Reading a minibinder's interface with PqqD

The surface this binder covers on coenzyme PQQ synthesis protein D (PqqD) is made of helices and adjoining loops, where hydrophobic side chains lie among acidic and other polar ones. Every structure and outcome here is a model's prediction, untested at the bench.

Target sequence: MNAEAPRTRTMVVPASKPGLPTHIKLRHDAGRGRWHVLAPERVFEPDPIAVEILKRCDGATSVEEIATALAKEYNAPLQEILADTISMLQELSDKGVVKA

Starting binder, 88 residues: SRRRREREREYRRAYAEIVAIYERLGLPLDEELVREIAAAFGRIPEEGRTHRGRLSLYFELAKLLARIESPRAREEIRELFVRAMAAA

The binder lays its third helix across the target's Ile49, Tyr74, Ile81 and Met88, near the target's Asp47, Glu52, Glu80 and Asp84. Its fourth helix reaches a target loop at Asn75 and Pro77. All mutations are in the binder. Each mutant is made from and compared with the reference, the best design so far, which at first is the starting binder.

Problem. In the third helix, His51 hydrogen-bonds to target Asp84 and touches target Ser87, while Arg52 forms a salt bridge with target Asp47 and rests on target Met88. What do His51Arg and Arg52Glu do together?

Solution. The mutant is a far poorer predicted binder and is dropped. The model cannot place it reliably, so there are no new contacts to read. Repulsion between the new glutamate and target Asp47 is plausible, but either mutation could be responsible.

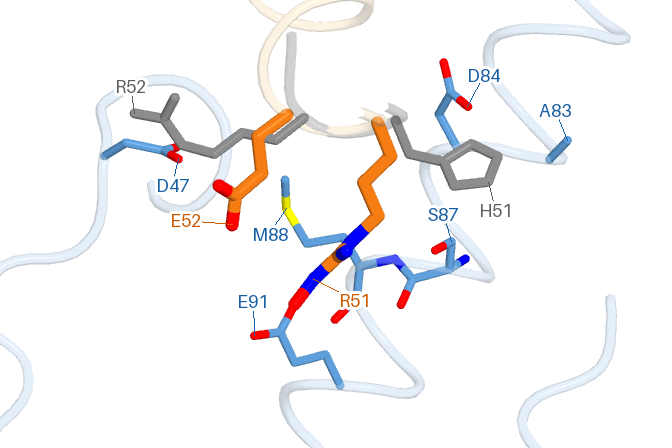
His51Arg and Arg52Glu, with old side chains gray, new ones orange, and target residues including Asp47, Asp84 and Met88 blue. Only one of the repeated predictions is pictured each time, with dashes for its possible hydrogen bonds; the text goes by what most predictions agree on, which may be fewer bonds.

Problem. Phe59, further along that helix, lies against the target's Ile49, Glu52 and Tyr74. How does Phe59Lys fare?

Solution. By the model, it is far more likely to bind, and it becomes the reference. Lysine still touches target Ile49 and Tyr74 and forms a salt bridge with target Glu52. Its carbon chain probably stands in for the ring while its charged tip satisfies the acid. Elsewhere, binder His51 gains a hydrogen bond to target Ser87, and binder Tyr58 trades packing against target Glu80 for target Tyr74.

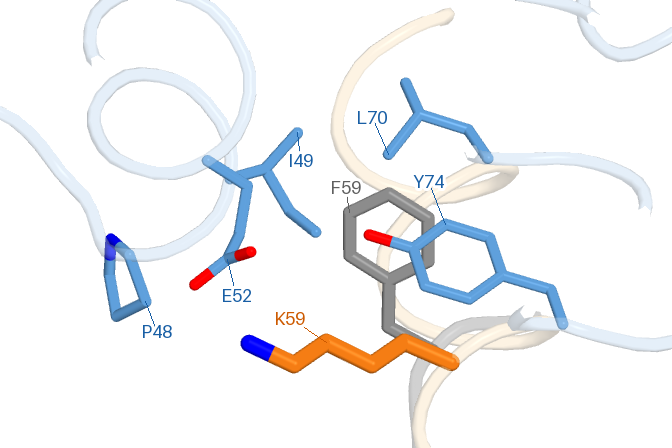
Phe59Lys beside target Ile49, Glu52 and Tyr74.

Problem. Arg72 and Glu79, in the binder's fourth helix, make no lasting contact with the target. What follows from Arg72Glu with Glu79Arg?

Solution. This is about as good a predicted binder as the reference, which stays. Neither new side chain settles against the target, and the net charge is unchanged, which may explain the tie.

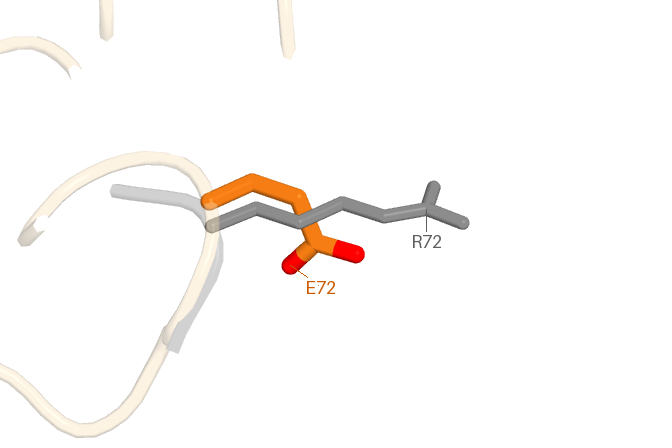
Arg72Glu, with no target residue near enough to draw.

Problem. Glu60 belongs to the binder's third helix but has no steady partner on the target. Does shortening it with Glu60Asp matter?

Solution. The model finds the mutant about equally likely to bind, and it is not kept. Aspartate preserves the charge and likewise lacks a partner, so the interface probably sees little difference.

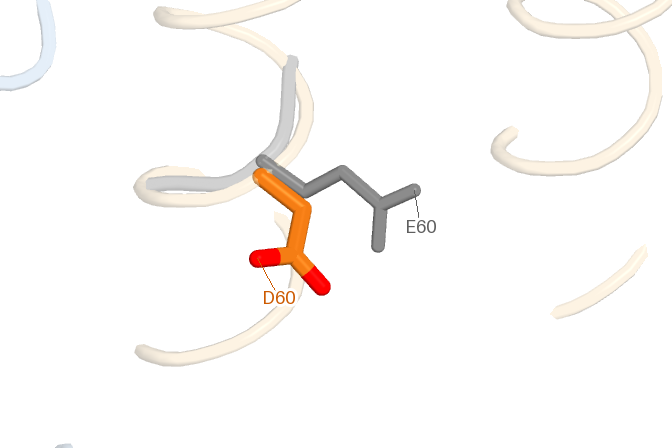
Glu60Asp, with no target residue within drawing range.

Problem. Neither Leu61 in the binder's third helix nor Glu79 in its fourth consistently touches the target. What comes of Leu61Asn with Glu79Arg?

Solution. A better predicted binder results, and both mutations join Phe59Lys in the reference. Neither new residue engages the target, though binder Tyr58 regains its packing against target Glu80. The helices may sit a little differently, but the contacts do not really explain the gain, and neither mutation is tested alone.

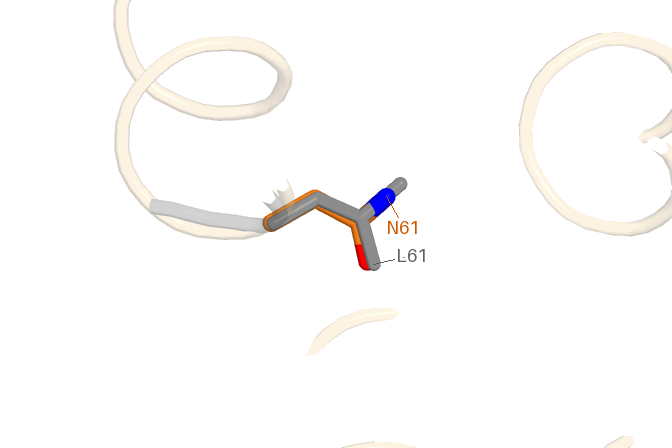
Leu61Asn, with no target residue close enough to show.

Problem. Arg54, in the third helix, forms salt bridges with target Glu80 and Asp84. What is the effect of Arg54Lys?

Solution. By the model, the likelihood of binding is about unchanged, so the reference keeps arginine. Lysine holds the bridge and packing with target Asp84 but loses target Glu80, suggesting that a positive charge beside the aspartate is enough.

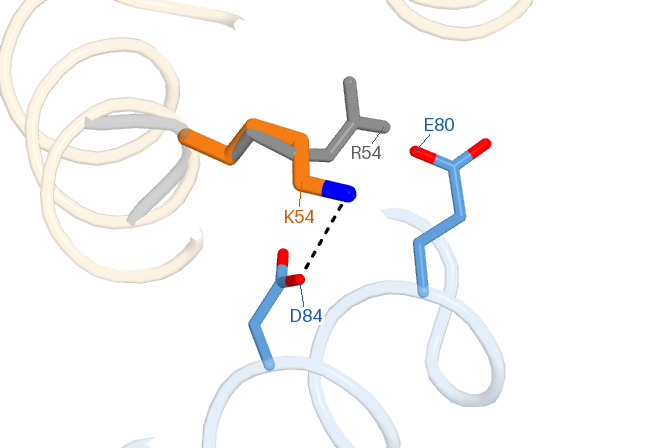
Arg54Lys with target Glu80 and Asp84.

Problem. Binder His51 hydrogen-bonds to target Asp84 and Ser87, and Ser56 in the same binder helix touches target Ile49. How does His51Arg with Ser56Leu compare?

Solution. It is far less likely to bind, by the model, and is discarded. Arg51 forms a salt bridge with target Asp84 in place of histidine's hydrogen bonds, while binder Arg54 loses that acid and binder Arg52 gains a bridge to target Glu91. Leu56 only grazes target Pro48 and Ile49. Competition for the aspartate may hurt, though this pair cannot apportion the blame.

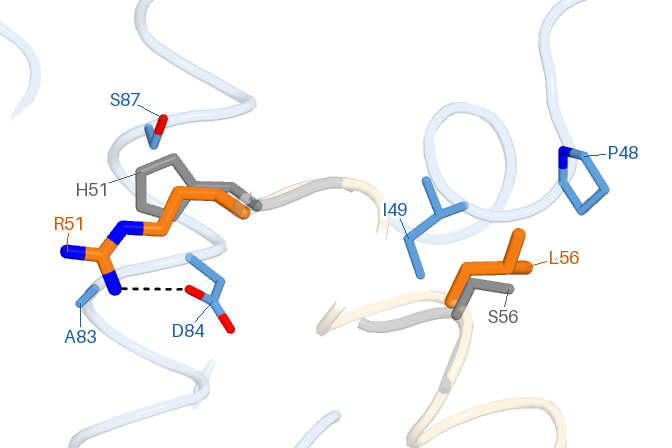
His51Arg and Ser56Leu near target Pro48, Ile49, Asp84 and Ser87.

Problem. His51 has those same hydrogen bonds, and Lys59 lies on target Ile49 and Tyr74 while pairing with target Glu52. What about His51Tyr with Lys59Arg?

Solution. The two designs are comparable predicted binders, and the reference stands. Tyr51 touches target Asp84, Ser87 and Met88 and hydrogen-bonds to target Glu91. Arg59 keeps target Tyr74 and the bridge to Glu52, but leaves Ile49. Binder Arg52 gains a bridge to target Glu91 yet nears the positive target Lys95, and binder Arg54 loses target Glu80. Gains and losses may cancel, with a ring retained at one mutated position and a positive charge at the other.

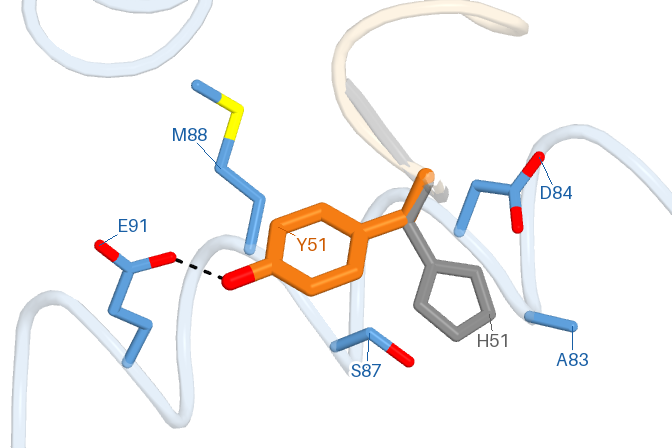
His51Tyr among target Asp84, Ser87, Met88 and Glu91.

Problem. In the current reference, Arg52 rests against target Asp47 and Met88. What does Arg52Glu do alone?

Solution. It makes a much poorer predicted binder, so arginine stays. Glutamate touches the same residues but puts a negative charge next to target Asp47. Repulsion is the likely cause, and may also have contributed in the first mutant.

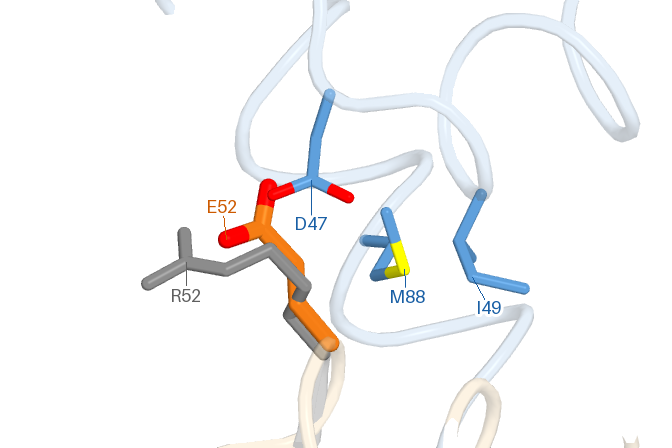
Arg52Glu beside target Asp47, Ile49 and Met88.

Problem. Binder Arg54 pairs with both target Glu80 and Asp84. How does a large ring fare there, as Arg54Trp?

Solution. The model rates this mutant far less likely to bind, and it is set aside. No dependable bound arrangement emerges. Since lysine is tolerated here, the lost charge, the added bulk or both probably account for the result.

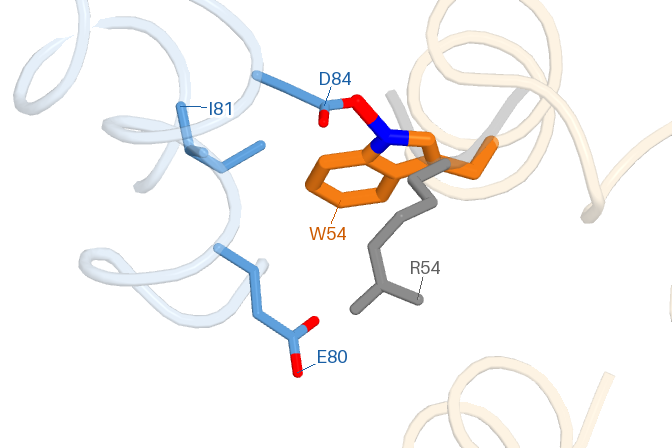
Arg54Trp with target Glu80, Ile81 and Asp84.

Problem. The polar ring of His51 sits against target Asp84 and Ser87, hydrogen-bonding to each. What happens with His51Leu?

Solution. The outcome is a far poorer predicted binder, and histidine is retained. Leucine makes no such bonds and lies among target Ile49, Ile81, Asp84 and Met88. Contacts shift along the helix, with binder Arg52 leaving target Met88 and binder Leu55 reaching target Tyr74. Histidine's hydrogen bonds may help hold the helix in register.

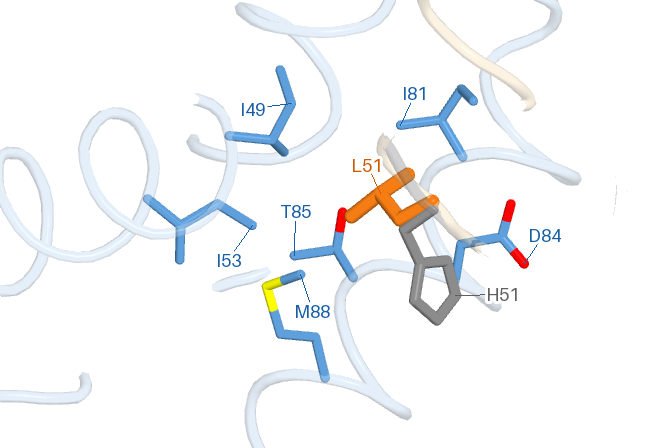
His51Leu, with the old binder laid onto the new pose, near target Ile49, Ile81, Asp84 and Met88.

Problem. Ala62, in the third helix, touches target Tyr74. What does the larger side chain of Ala62Ile bring?

Solution. By the model, the mutant is less likely to bind, and alanine stays. Isoleucine touches the same tyrosine and adds no partner. The contacts leave the loss unexplained, though a branched side chain may fit this spot or the helix less comfortably.

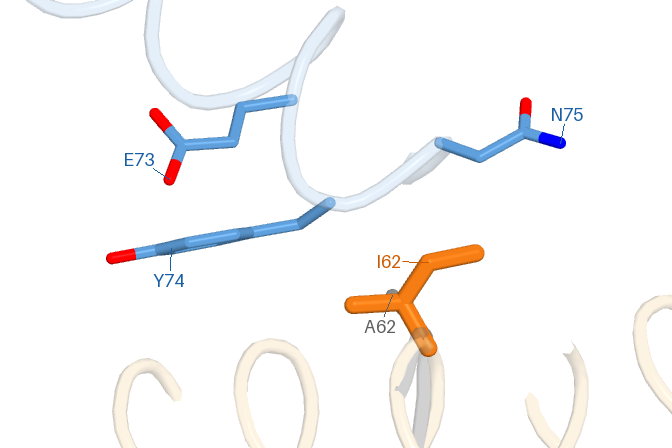
Ala62Ile next to target Glu73, Tyr74 and Asn75.

Problem. Binder Leu55 sits mid-interface among target Ile49, Ile81, Asp84 and Met88, a turn from His51 and its bonds to target Asp84 and Ser87. What is the result of His51Arg with Leu55Phe?

Solution. This pair gives a much poorer predicted binder and is not carried forward. Phe55 gains target Tyr74 but loses target Met88, while Arg51 hydrogen-bonds to target Ser87 and bridges to target Glu91. Binder Arg52, Arg54 and Ser56 each lose some packing. The larger side chains may unseat the helix, but phenylalanine's own share is unknown.

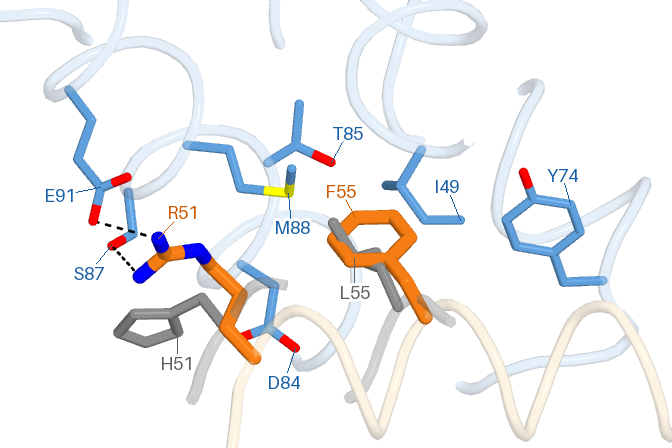
Leu55Phe and His51Arg with target Ile49, Tyr74, Asp84, Met88 and Glu91.

Problem. Lys59 runs along target Ile49 and Tyr74 and forms a salt bridge with target Glu52. Where does Lys59Tyr leave the design?

Solution. Binding becomes far less likely, by the model, so lysine remains. Tyrosine touches target Pro48, Ile49, Glu52 and Tyr74, but the salt bridge is gone. Binder His51 also loses its bond to target Ser87, and binder Ser56 leaves target Ile49. As with the original phenylalanine, a ring apparently cannot make up for the charge.

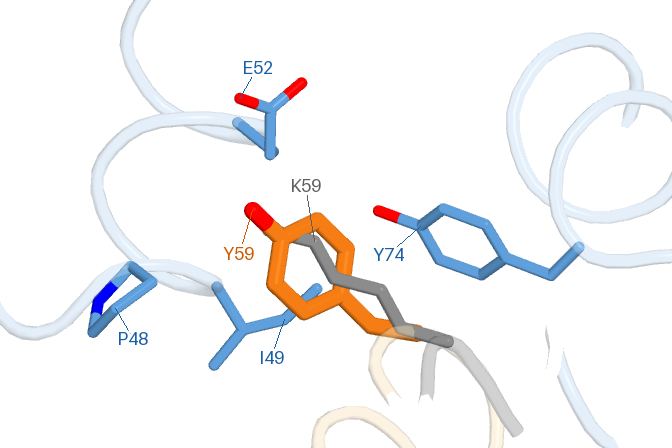
Lys59Tyr among target Pro48, Ile49, Glu52 and Tyr74.

Problem. Take the same Lys59, with its target partners Ile49, Glu52 and Tyr74. How does the flexible, polar replacement Lys59Gln do?

Solution. It too is a far poorer predicted binder, and the reference is unchanged. Glutamine hydrogen-bonds to target Tyr74 and the backbone of target Ile49, but no longer engages target Glu52. The binder's His51, Ser56 and Tyr58 also lose contacts. Across the variants at this position, positive charge seems the best explanation.

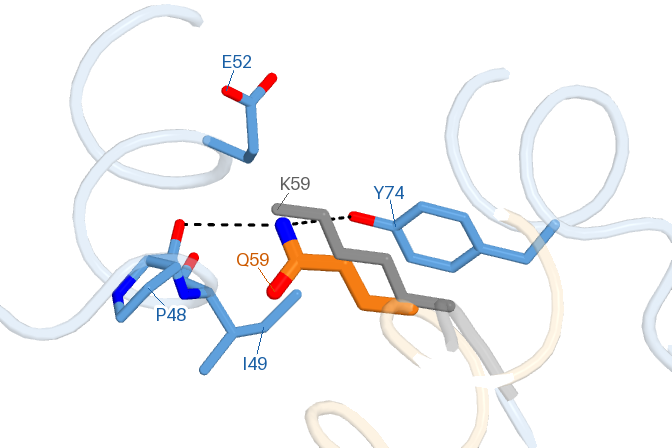
Lys59Gln beside target Pro48, Ile49, Glu52 and Tyr74.

Problem. His51 still hydrogen-bonds to target Asp84 and Ser87. What does His51Arg do by itself?

Solution. The model makes it much less likely to bind, and it is rejected. Arg51 forms a salt bridge with target Asp84, and binder Arg52 gains one with target Glu91, yet histidine's hydrogen bonds disappear. A compact ring probably fits here better than a long charged chain. This mutation could be enough to explain the earlier losses that include it, so Ser56Leu and Leu55Phe remain unjudged.

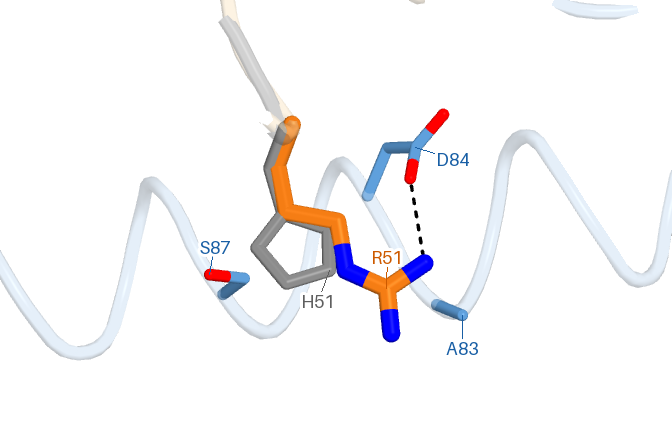
His51Arg with target Ala83, Asp84 and Ser87.

The best design overall carries Phe59Lys, Leu61Asn and Glu79Arg. It is a far better predicted binder than the start, and the model is confident of its interface.

Final sequence: SRRRREREREYRRAYAEIVAIYERLGLPLDEELVREIAAAFGRIPEEGRTHRGRLSLYKENAKLLARIESPRAREEIRRLFVRAMAAA

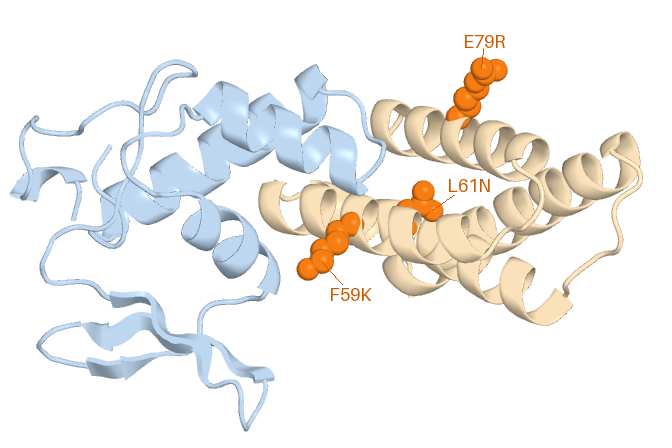
The final complex, with the target pale blue, the binder pale orange, and side chains that differ from the start as orange spheres.

What, then, does this target want? The predictions favor a helix that covers its hydrophobic patch and meets the surrounding acids with well-placed positive charges. Binder Leu55 and Tyr58 supply central packing around target Ile81, while binder Arg78 and Val82 touch the target loop, although none of these four is mutated alone.

At binder position 59, the predictions favor lysine facing target Glu52 over phenylalanine, tyrosine or glutamine. They favor arginine or lysine at binder position 54, beside target Asp84, and arginine over glutamate at binder position 52, beside target Asp47. Binder position 51 suits histidine, bonded to target Asp84 and Ser87. Tyrosine there and arginine at binder position 59 are tolerated together. Binder Asn61 and Arg79 help as a pair, for unclear reasons.

The model also argues against arginine or leucine at binder position 51, tryptophan at 54 and isoleucine in place of alanine at 62. On this surface, an extra contact or salt bridge does not by itself make a better predicted binder.